Target, the bacterial flagellar protein FlgN: MISEKLLDALNGLENSYQKLIELASLKKEAILINNYDELVKITGLEQKCANDIAAAEKERARTVQTFLKEKGLPADTGLNTLIKGGYVAGDNAAAIAAVRQRLIGLTGELKKKNDENNRLIASSREVIEKSLEFVKGKIGALNSKSPLAGTGAYSNIKKTGPKSAQPRPENLDSSLLDFIV

Starting minibinder, 74 residues: MSLAEKLLKAYEEIKKYFKKEVKEILKELGLDSEELEKRILEAYEKEFKKKVLLIKVEETNDIIDNIAETIEKW

Predicted starting complex, target first:
């Protein structure tokens, strides 16, 4: 009973983490080519997978807690302790231990891919933020009477035309920028 | 409310100021054109929405990292 329900939950988790790893690879590609439409789609799929993982984890936790109560074990007894202690008996015990080990490997791989994507996202954000400052700087330089010019919302001294804006966003409409200049 | 949602709400308030500033600048330059005003605002909005999207991606990455970290505690 516990071993079947537990194995089913762990298998569902494995499938969801494998999907997240695939999505992380596709996300890297979308970030590198500035495909924001694809990035929206991938992020939505990641959120669905996270919801599926939360549901599977909830079922796993409920199954373990019912078992802990039946055995009179502390409520904070971990799954690893149950496996090492021999409390998961029967034909599924080896499968449960194996899936848990694979899950540890999958989450490690996902963490590595996610860390790389976070660095790429930070770089992309910096470019976009400089593009926004460039547009605001052009508007502010043209209109010194702006109510925002004296507040620090954007600075007349911090002009966006200098070398600090060297990495220009590729997606900004250059004809509109030419008009502003 | 998430940072991404807060930024979209703040943009709606800031948008009024940018529209007013752009209109005043175009009028001073003798370029009082609704089409030019529209194109300037659309370019800014396009870039701002990219920023919001990347913040949402980062928020989603944080959720995924938190979920993945719980497995070693099992």
């Amino acid at each position: 009973m516990i071993s079947e329900k537990l194995l089913d939950a762990l298998n569902g988790l494995e499938n969801s983490y494998q999907k997240l790893i695939e999505l992380a690879s596709l996300k890297k590609e979308a970030i590198l080519i500035n495909n924001y439409d694809e990035l929206v789609k991938i992020t939505g799929l990641e959120q669905k997978c996270a919801n599926d993982i939360a549901a599977a984890e909830k079922e796993r936790a409920r199954t373990v807690q019912t078992f802990l109560k039946e055995k009179g074990l502390p409520a904070d007894t971990g799954l690893n302790t149950l496996i090492k202690g021999g409390y998961v008996a029967g034909d599924n015990a080896a499968a449960i231990a194996a899936v848990r080990q694979r899950l540890i490997g999958l989450t490690g791989e996902l963490k590595k891919k996610n860390d790389e994507n976070n660095r790429l996202i930070a770089s992309s954000r910096e470019v976009i933020e400089k593009s926004l400052e460039f547009v605001k700087g052009k508007i502010g330089a043209l209109n010194s009477k702006s109510p925002l010019a004296g507040t620090g919302a954007y600075s007349n001294i911090k002009k966006t035309g200098p070398k600090s804006a060297q990495p220009r966003p590729e997606n900004l409409d250059s004809s509109l920028l030419d008009f502003i200049v | 409310m998430s940072l991404a949602e807060k930024l979209l709400k703040a943009y709606e308030e800031i948008k009024k100021y940018f529209k007013k500033e752009v209109k005043e600048i175009l009028k001073e330059l003798g370029l009082d054109s609704e089409e030019l005003e529209k194109r300037i605002l659309e370019a800014y909005e396009k870039e701002f929405k990219k920023k919001v999207l990347l913040i949402k991606v980062e928020e989603t990455n944080d959720i995924i990292d938190n979920i993945a970290e719980t497995i070693e505690k099992w």

The site is a long, mostly helical surface of FlgN. The binder's second helix runs from target L132, past Y36, I121 and the polar N114 and N118, to Y17, while its first helix meets target I139, L142 and N143. All structures here are models, and every effect on binding is computed from them, not measured.

Mutant: V57Y; predicted classification: strongly affinity-reducing. The valine, in the binder's second helix, rests against target I121. Tyrosine keeps that contact, reaches target K27 and hydrogen-bonds to N118, but binder L54 loses target Y36. The ring is probably too bulky here.

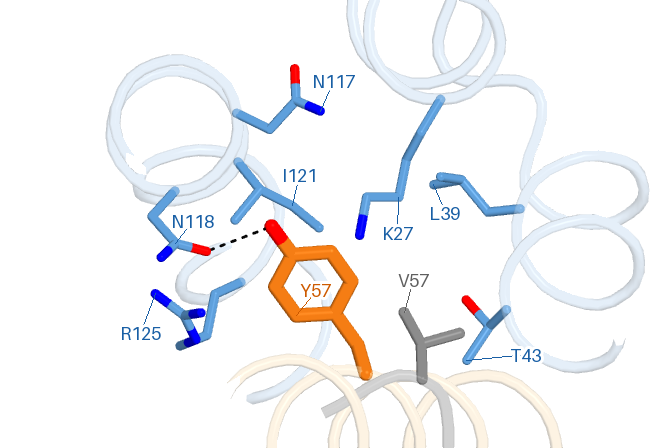
V57Y beside target K27, N118 and I121, with the old side chain gray, the new one orange and target residues blue. In every panel, a dashed line is a polar contact in that particular model; the text counts only contacts that most of the models share.

Following K51L, the modeled complex is about as stable as the starting one. The lysine lies against target E129 and L132, and leucine trades L132 for R125. A positive charge seems dispensable here.

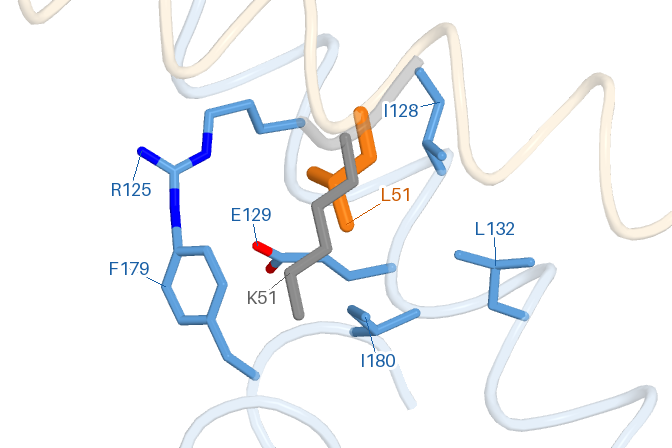
K51L with target R125, E129 and L132.

Honestly, L26P+Y44L+L54A looks like a large step backward in the prediction. Binder L54 sits among target Y36, I121, S124, R125 and I128, of which alanine retains only I121. Position 44 leaves target L132 and V135 for I180, and the binder shifts. Lost hydrophobic contact is a plausible cause, but so is proline disrupting the first helix.

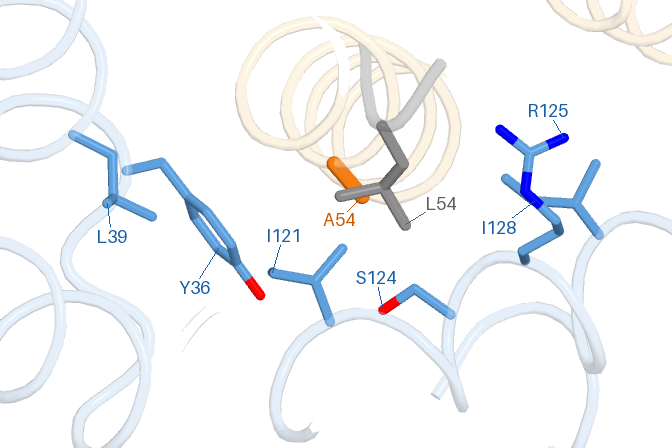
L54A with target Y36, I121, R125 and I128.

F18W+E21Q+D65Q classifies as affinity-neutral in the model. In the first helix, tryptophan reaches target K136 and Q21 hydrogen-bonds to target Q166. Binder Q65 preserves the bond to target N114 while removing a negative charge near D115. These sensible-looking contacts yield no net gain.

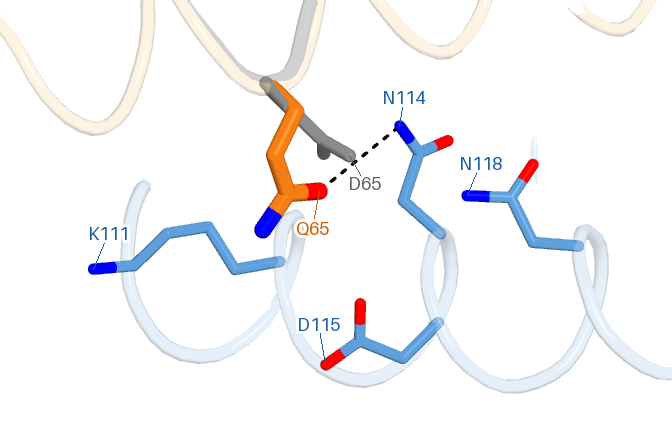
D65Q with target K111, N114 and D115.

With D65N alone, predicted stability is essentially unchanged. Asparagine hydrogen-bonds to both N114 and D115 of the target, where aspartate faced a like charge. However, the binder moves and its I67 loses target A50 and I53, perhaps canceling the benefit.

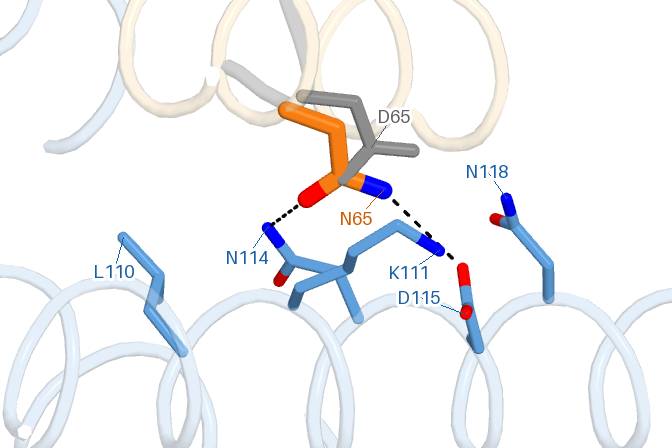
D65N with target K111, N114 and D115.

I67Q+W74N looks like a predicted improvement and becomes the running best. Glutamine retains the isoleucine's contacts with target Y17, A50 and I53 and adds a hydrogen bond to the A50 backbone. At the binder's tip, asparagine gives up tryptophan's hold on target L10, L13, L79 and L103, staying against R60 and bonding through its backbone to R100. The binder resettles, bringing its I71 onto target L13. Neither mutation can be credited separately.

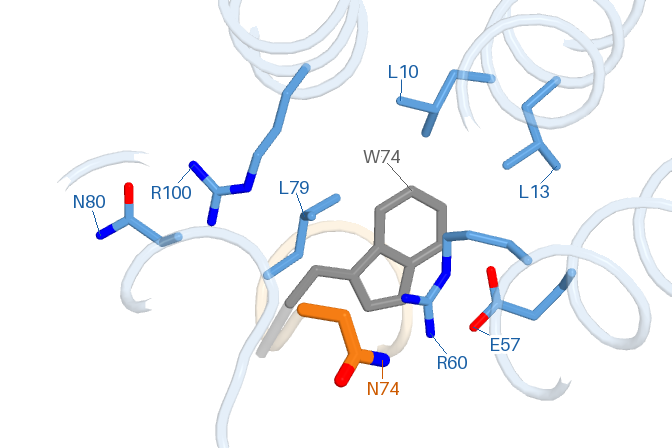
W74N with target L13, R60, L79 and R100.

Mutant: E47F+K51T; computed classification: affinity-reducing against the new running best. Glutamate 47 lies against target L132 and F179, whereas phenylalanine leaves F179 for I128 and S131. The short threonine loses target E129 and L132. Binder I40 also loses target I180, so the pair may loosen the hold on the target's C-terminal end.

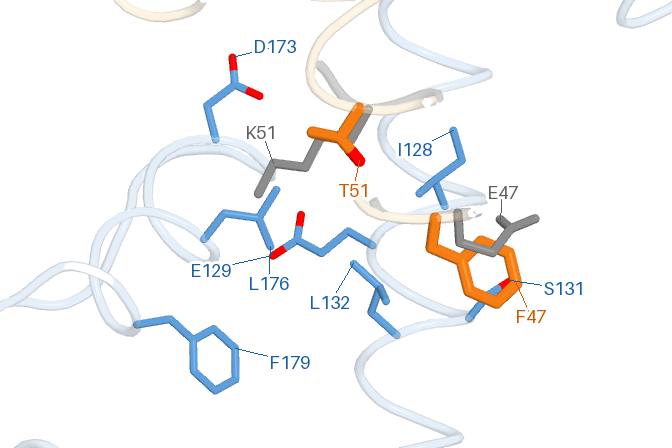
E47F+K51T with target I128, E129, L132 and F179.

Following L31N+F48M+L54H, the complex is predicted to be much less stable. Binder position 31, in the loop, loses its faint touch on target L172, while methionine gains target L132 and I180. Histidine keeps the leucine's neighbors, so the contacts alone do not explain the drop. A polar ring may suit the partly hydrophobic pocket at target Y36 and I121 poorly.

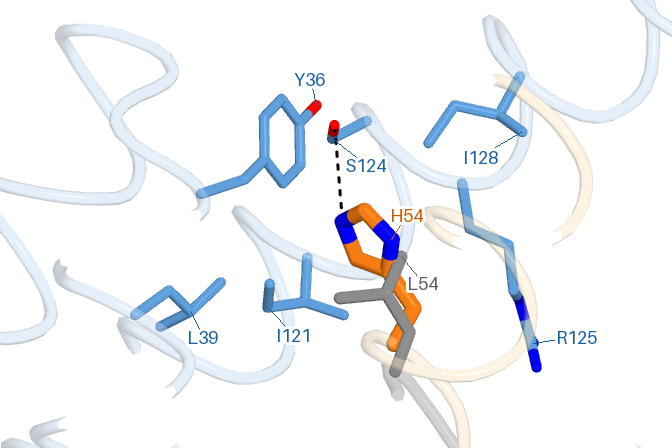
L54H with target Y36, I121, S124 and R125.

Honestly, E28A+F48L+Q67F looks like a step backward in the model. Alanine drops a marginal contact with target N143, and leucine settles against target L132. Phenylalanine reaches target A54 but cannot make glutamine's bond to the A50 backbone, and binder I71 leaves target L13. The ring may fit poorly, though its effect is not isolated.

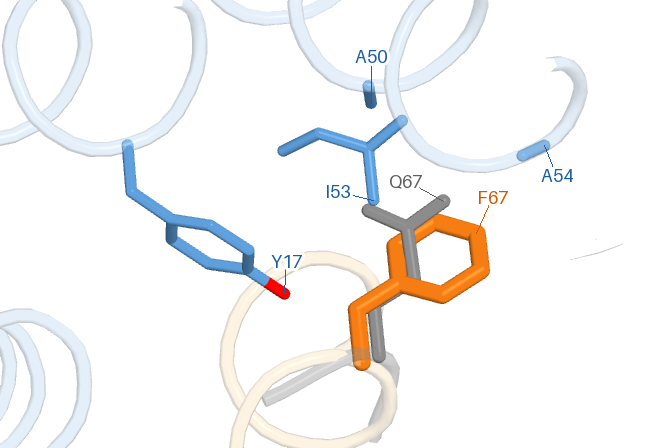
Q67F with target Y17, A50, I53 and A54.

E47Y+E58A classifies as strongly affinity-reducing in the prediction. Tyrosine abandons target L132 and F179 and only grazes I128. Alanine forfeits both the contact with target I121 and the salt bridge to R125. The binder shifts, and its I25 and Y44 lose partners too, suggesting a broadly disturbed fit.

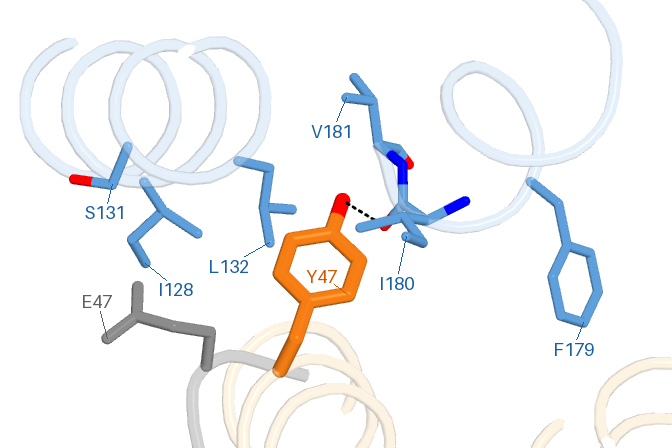
E47Y with target I128, L132 and F179.

Following V57L+Q67M, modeled stability stays about level. Leucine adds target L39 and T43 to the valine's K27 and I121, so a modest increase in size seems tolerable. Methionine still lies against target A50 and I53, without the hydrogen bonds of binder Q67.

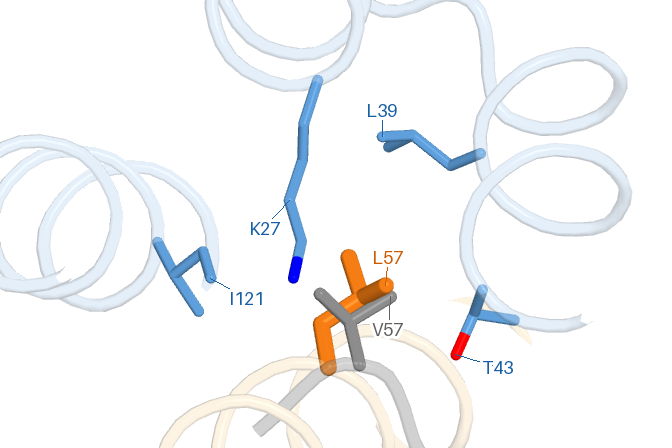
V57L with target K27, L39, T43 and I121.

R39K+N61K looks like a wash computationally. Binder position 39 loses only a glancing contact with target I180. Lysine 61 exchanges asparagine's hydrogen bonds to target K27 and N118 for a salt bridge with D115, but also approaches the positive K111. The binder shifts, and the gains and losses apparently balance.

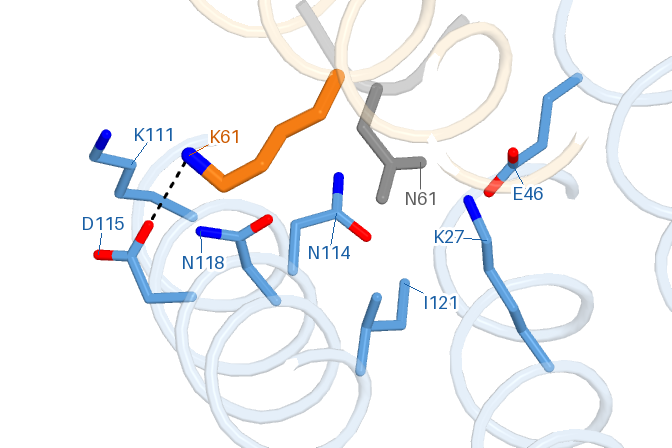
N61K with target K27, K111, D115 and N118.

Mutant: I25A; predicted classification: affinity-enhancing, so it is carried forward. Isoleucine in the first helix lies against target I139, L142 and N143. Alanine keeps I139 and L142, and its backbone hydrogen-bonds to N143. Binder F18, V22 and Y44 gain target K136, I139 and F179, respectively. The smaller side chain probably lets the helix sit closer.

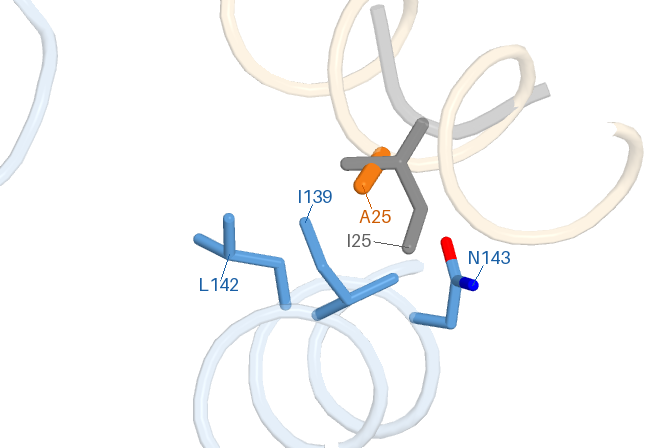
I25A with target I139, L142 and N143.

Following I14E+V57A+D65N, the modeled complex is more stable, and all three enter the running best. Binder position 14, previously without a steady contact, forms a salt bridge with target K136. Alanine 57 leaves target I121 for L39 and a backbone hydrogen bond to K27. Asparagine 65 gives up a salt bridge with target K111 but replaces repulsion from D115 with a hydrogen bond. D65N alone was neutral in the starting design, so the gain may come from its companions or the changed context.

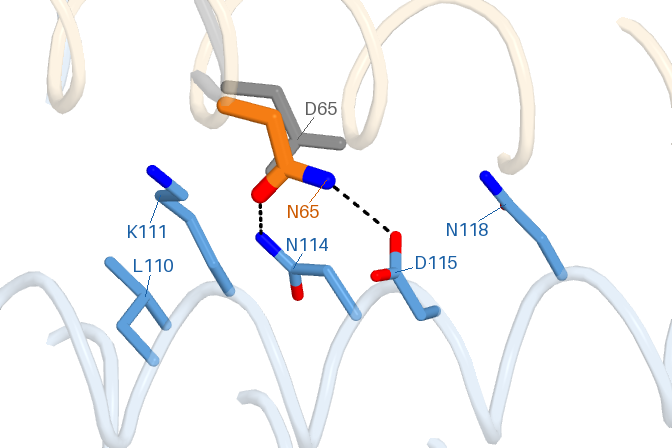
D65N with target K111, N114 and D115.

Honestly, E28K looks like a wash in the prediction. The glutamate, on the first helix, only brushes target L142, N143 and S146. Lysine lies against N143 and hydrogen-bonds to its backbone, but this apparently peripheral bond adds little.

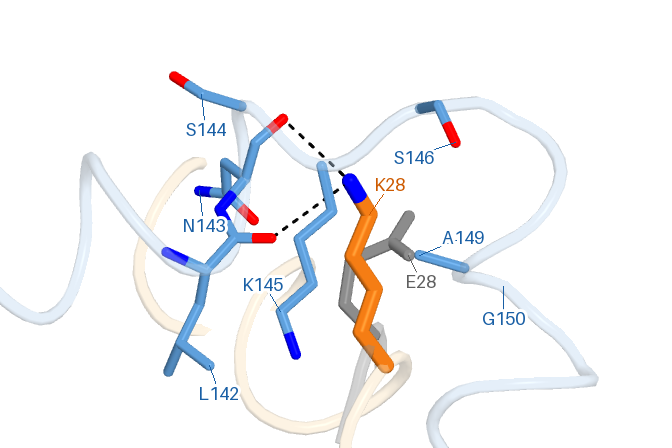
E28K with target L142, N143 and S146.

E28K+E58M+T60I classifies as affinity-neutral in the model. Lysine again bonds to target N143. Methionine keeps target I121 but loses the R125 salt bridge, and isoleucine trades threonine's hydrogen bond to target Q47 for contact along T43, E46 and Q47. Neither lost polar interaction appears indispensable.

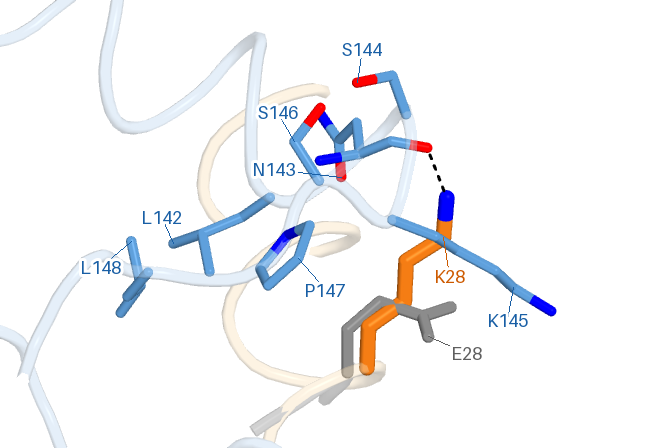
E28K with target N143, K145 and S146.

Following E72D, the complex is predicted to be about equally stable. Near the binder's C-terminus, glutamate hydrogen-bonds to target T107 and pairs with K111. The shorter aspartate pairs with target R100 instead, seemingly an even exchange.

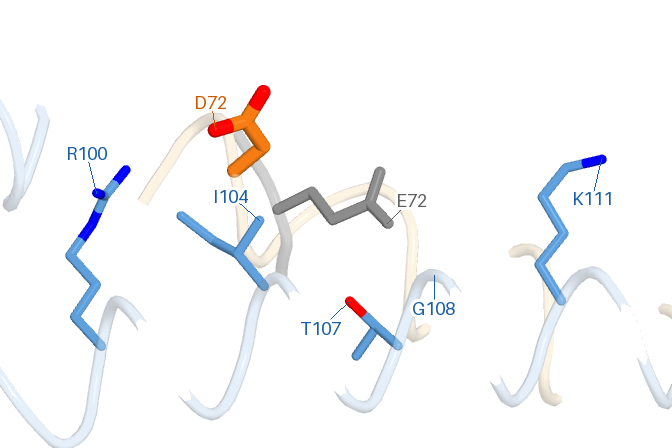
E72D with target R100, T107 and K111.

E21Q+E28K+E72K looks like a computed wash. Binder position 21 keeps its backbone bond to target N143, and K28 bonds there as before. Lysine 72 loses target T107 and K111 and scarcely reaches R100, suggesting that this salt bridge is optional.

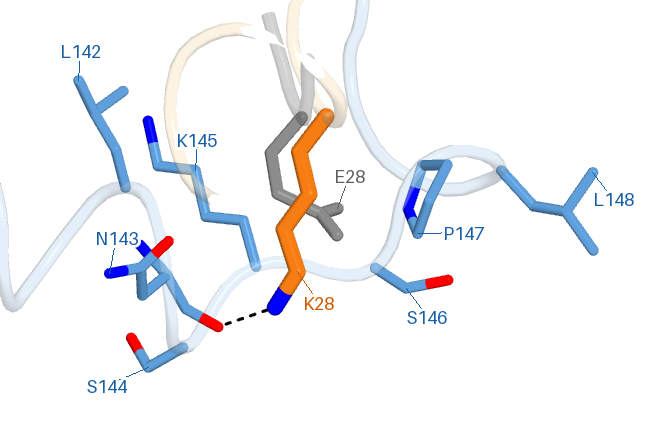
E28K with target L142, N143 and S146.

The best design overall carries I14E+I25A+V57A+D65N+I67Q+W74N. It is predicted to bind far better than the start, with a confidently modeled interface.

Final sequence: MSLAEKLLKAYEEEKKYFKKEVKEALKELGLDSEELEKRILEAYEKEFKKKVLLIKAEETNDIINNQAETIEKN

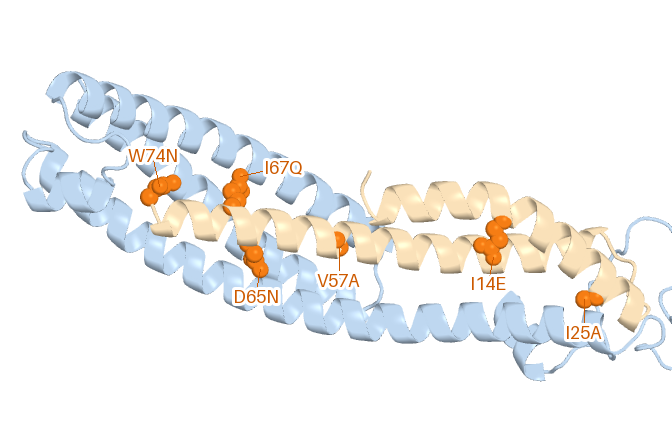
The final complex, with the target pale blue, the binder pale orange and side chains that differ from the start as orange spheres.

Against FlgN, the predictions favor a long helix with hydrophobic anchors and selected polar contacts. Binder L54 sits at target Y36 and I121, Y44 and E47 at L132 and F179, and I64 and I71, neither varied, at L20 and Y17. The clearest single gain is alanine at binder 25, facing target I139 and L142. Binder 57 also does well with a small side chain, though leucine is tolerated. With support only from combinations, the models favor binder E14 opposite target K136, N65 beside N114 and D115, Q67 at the A50 backbone, and asparagine over tryptophan at 74.

The predictions argue against tyrosine at binder 57 and, less directly, against aromatic rings at 47 or 67, alanine or histidine at 54, proline at 26, and combinations that shorten 44, 51 or 58. Charge changes at binder 21, 28 and 72 make little predicted difference, and an added hydrogen bond often brings no gain.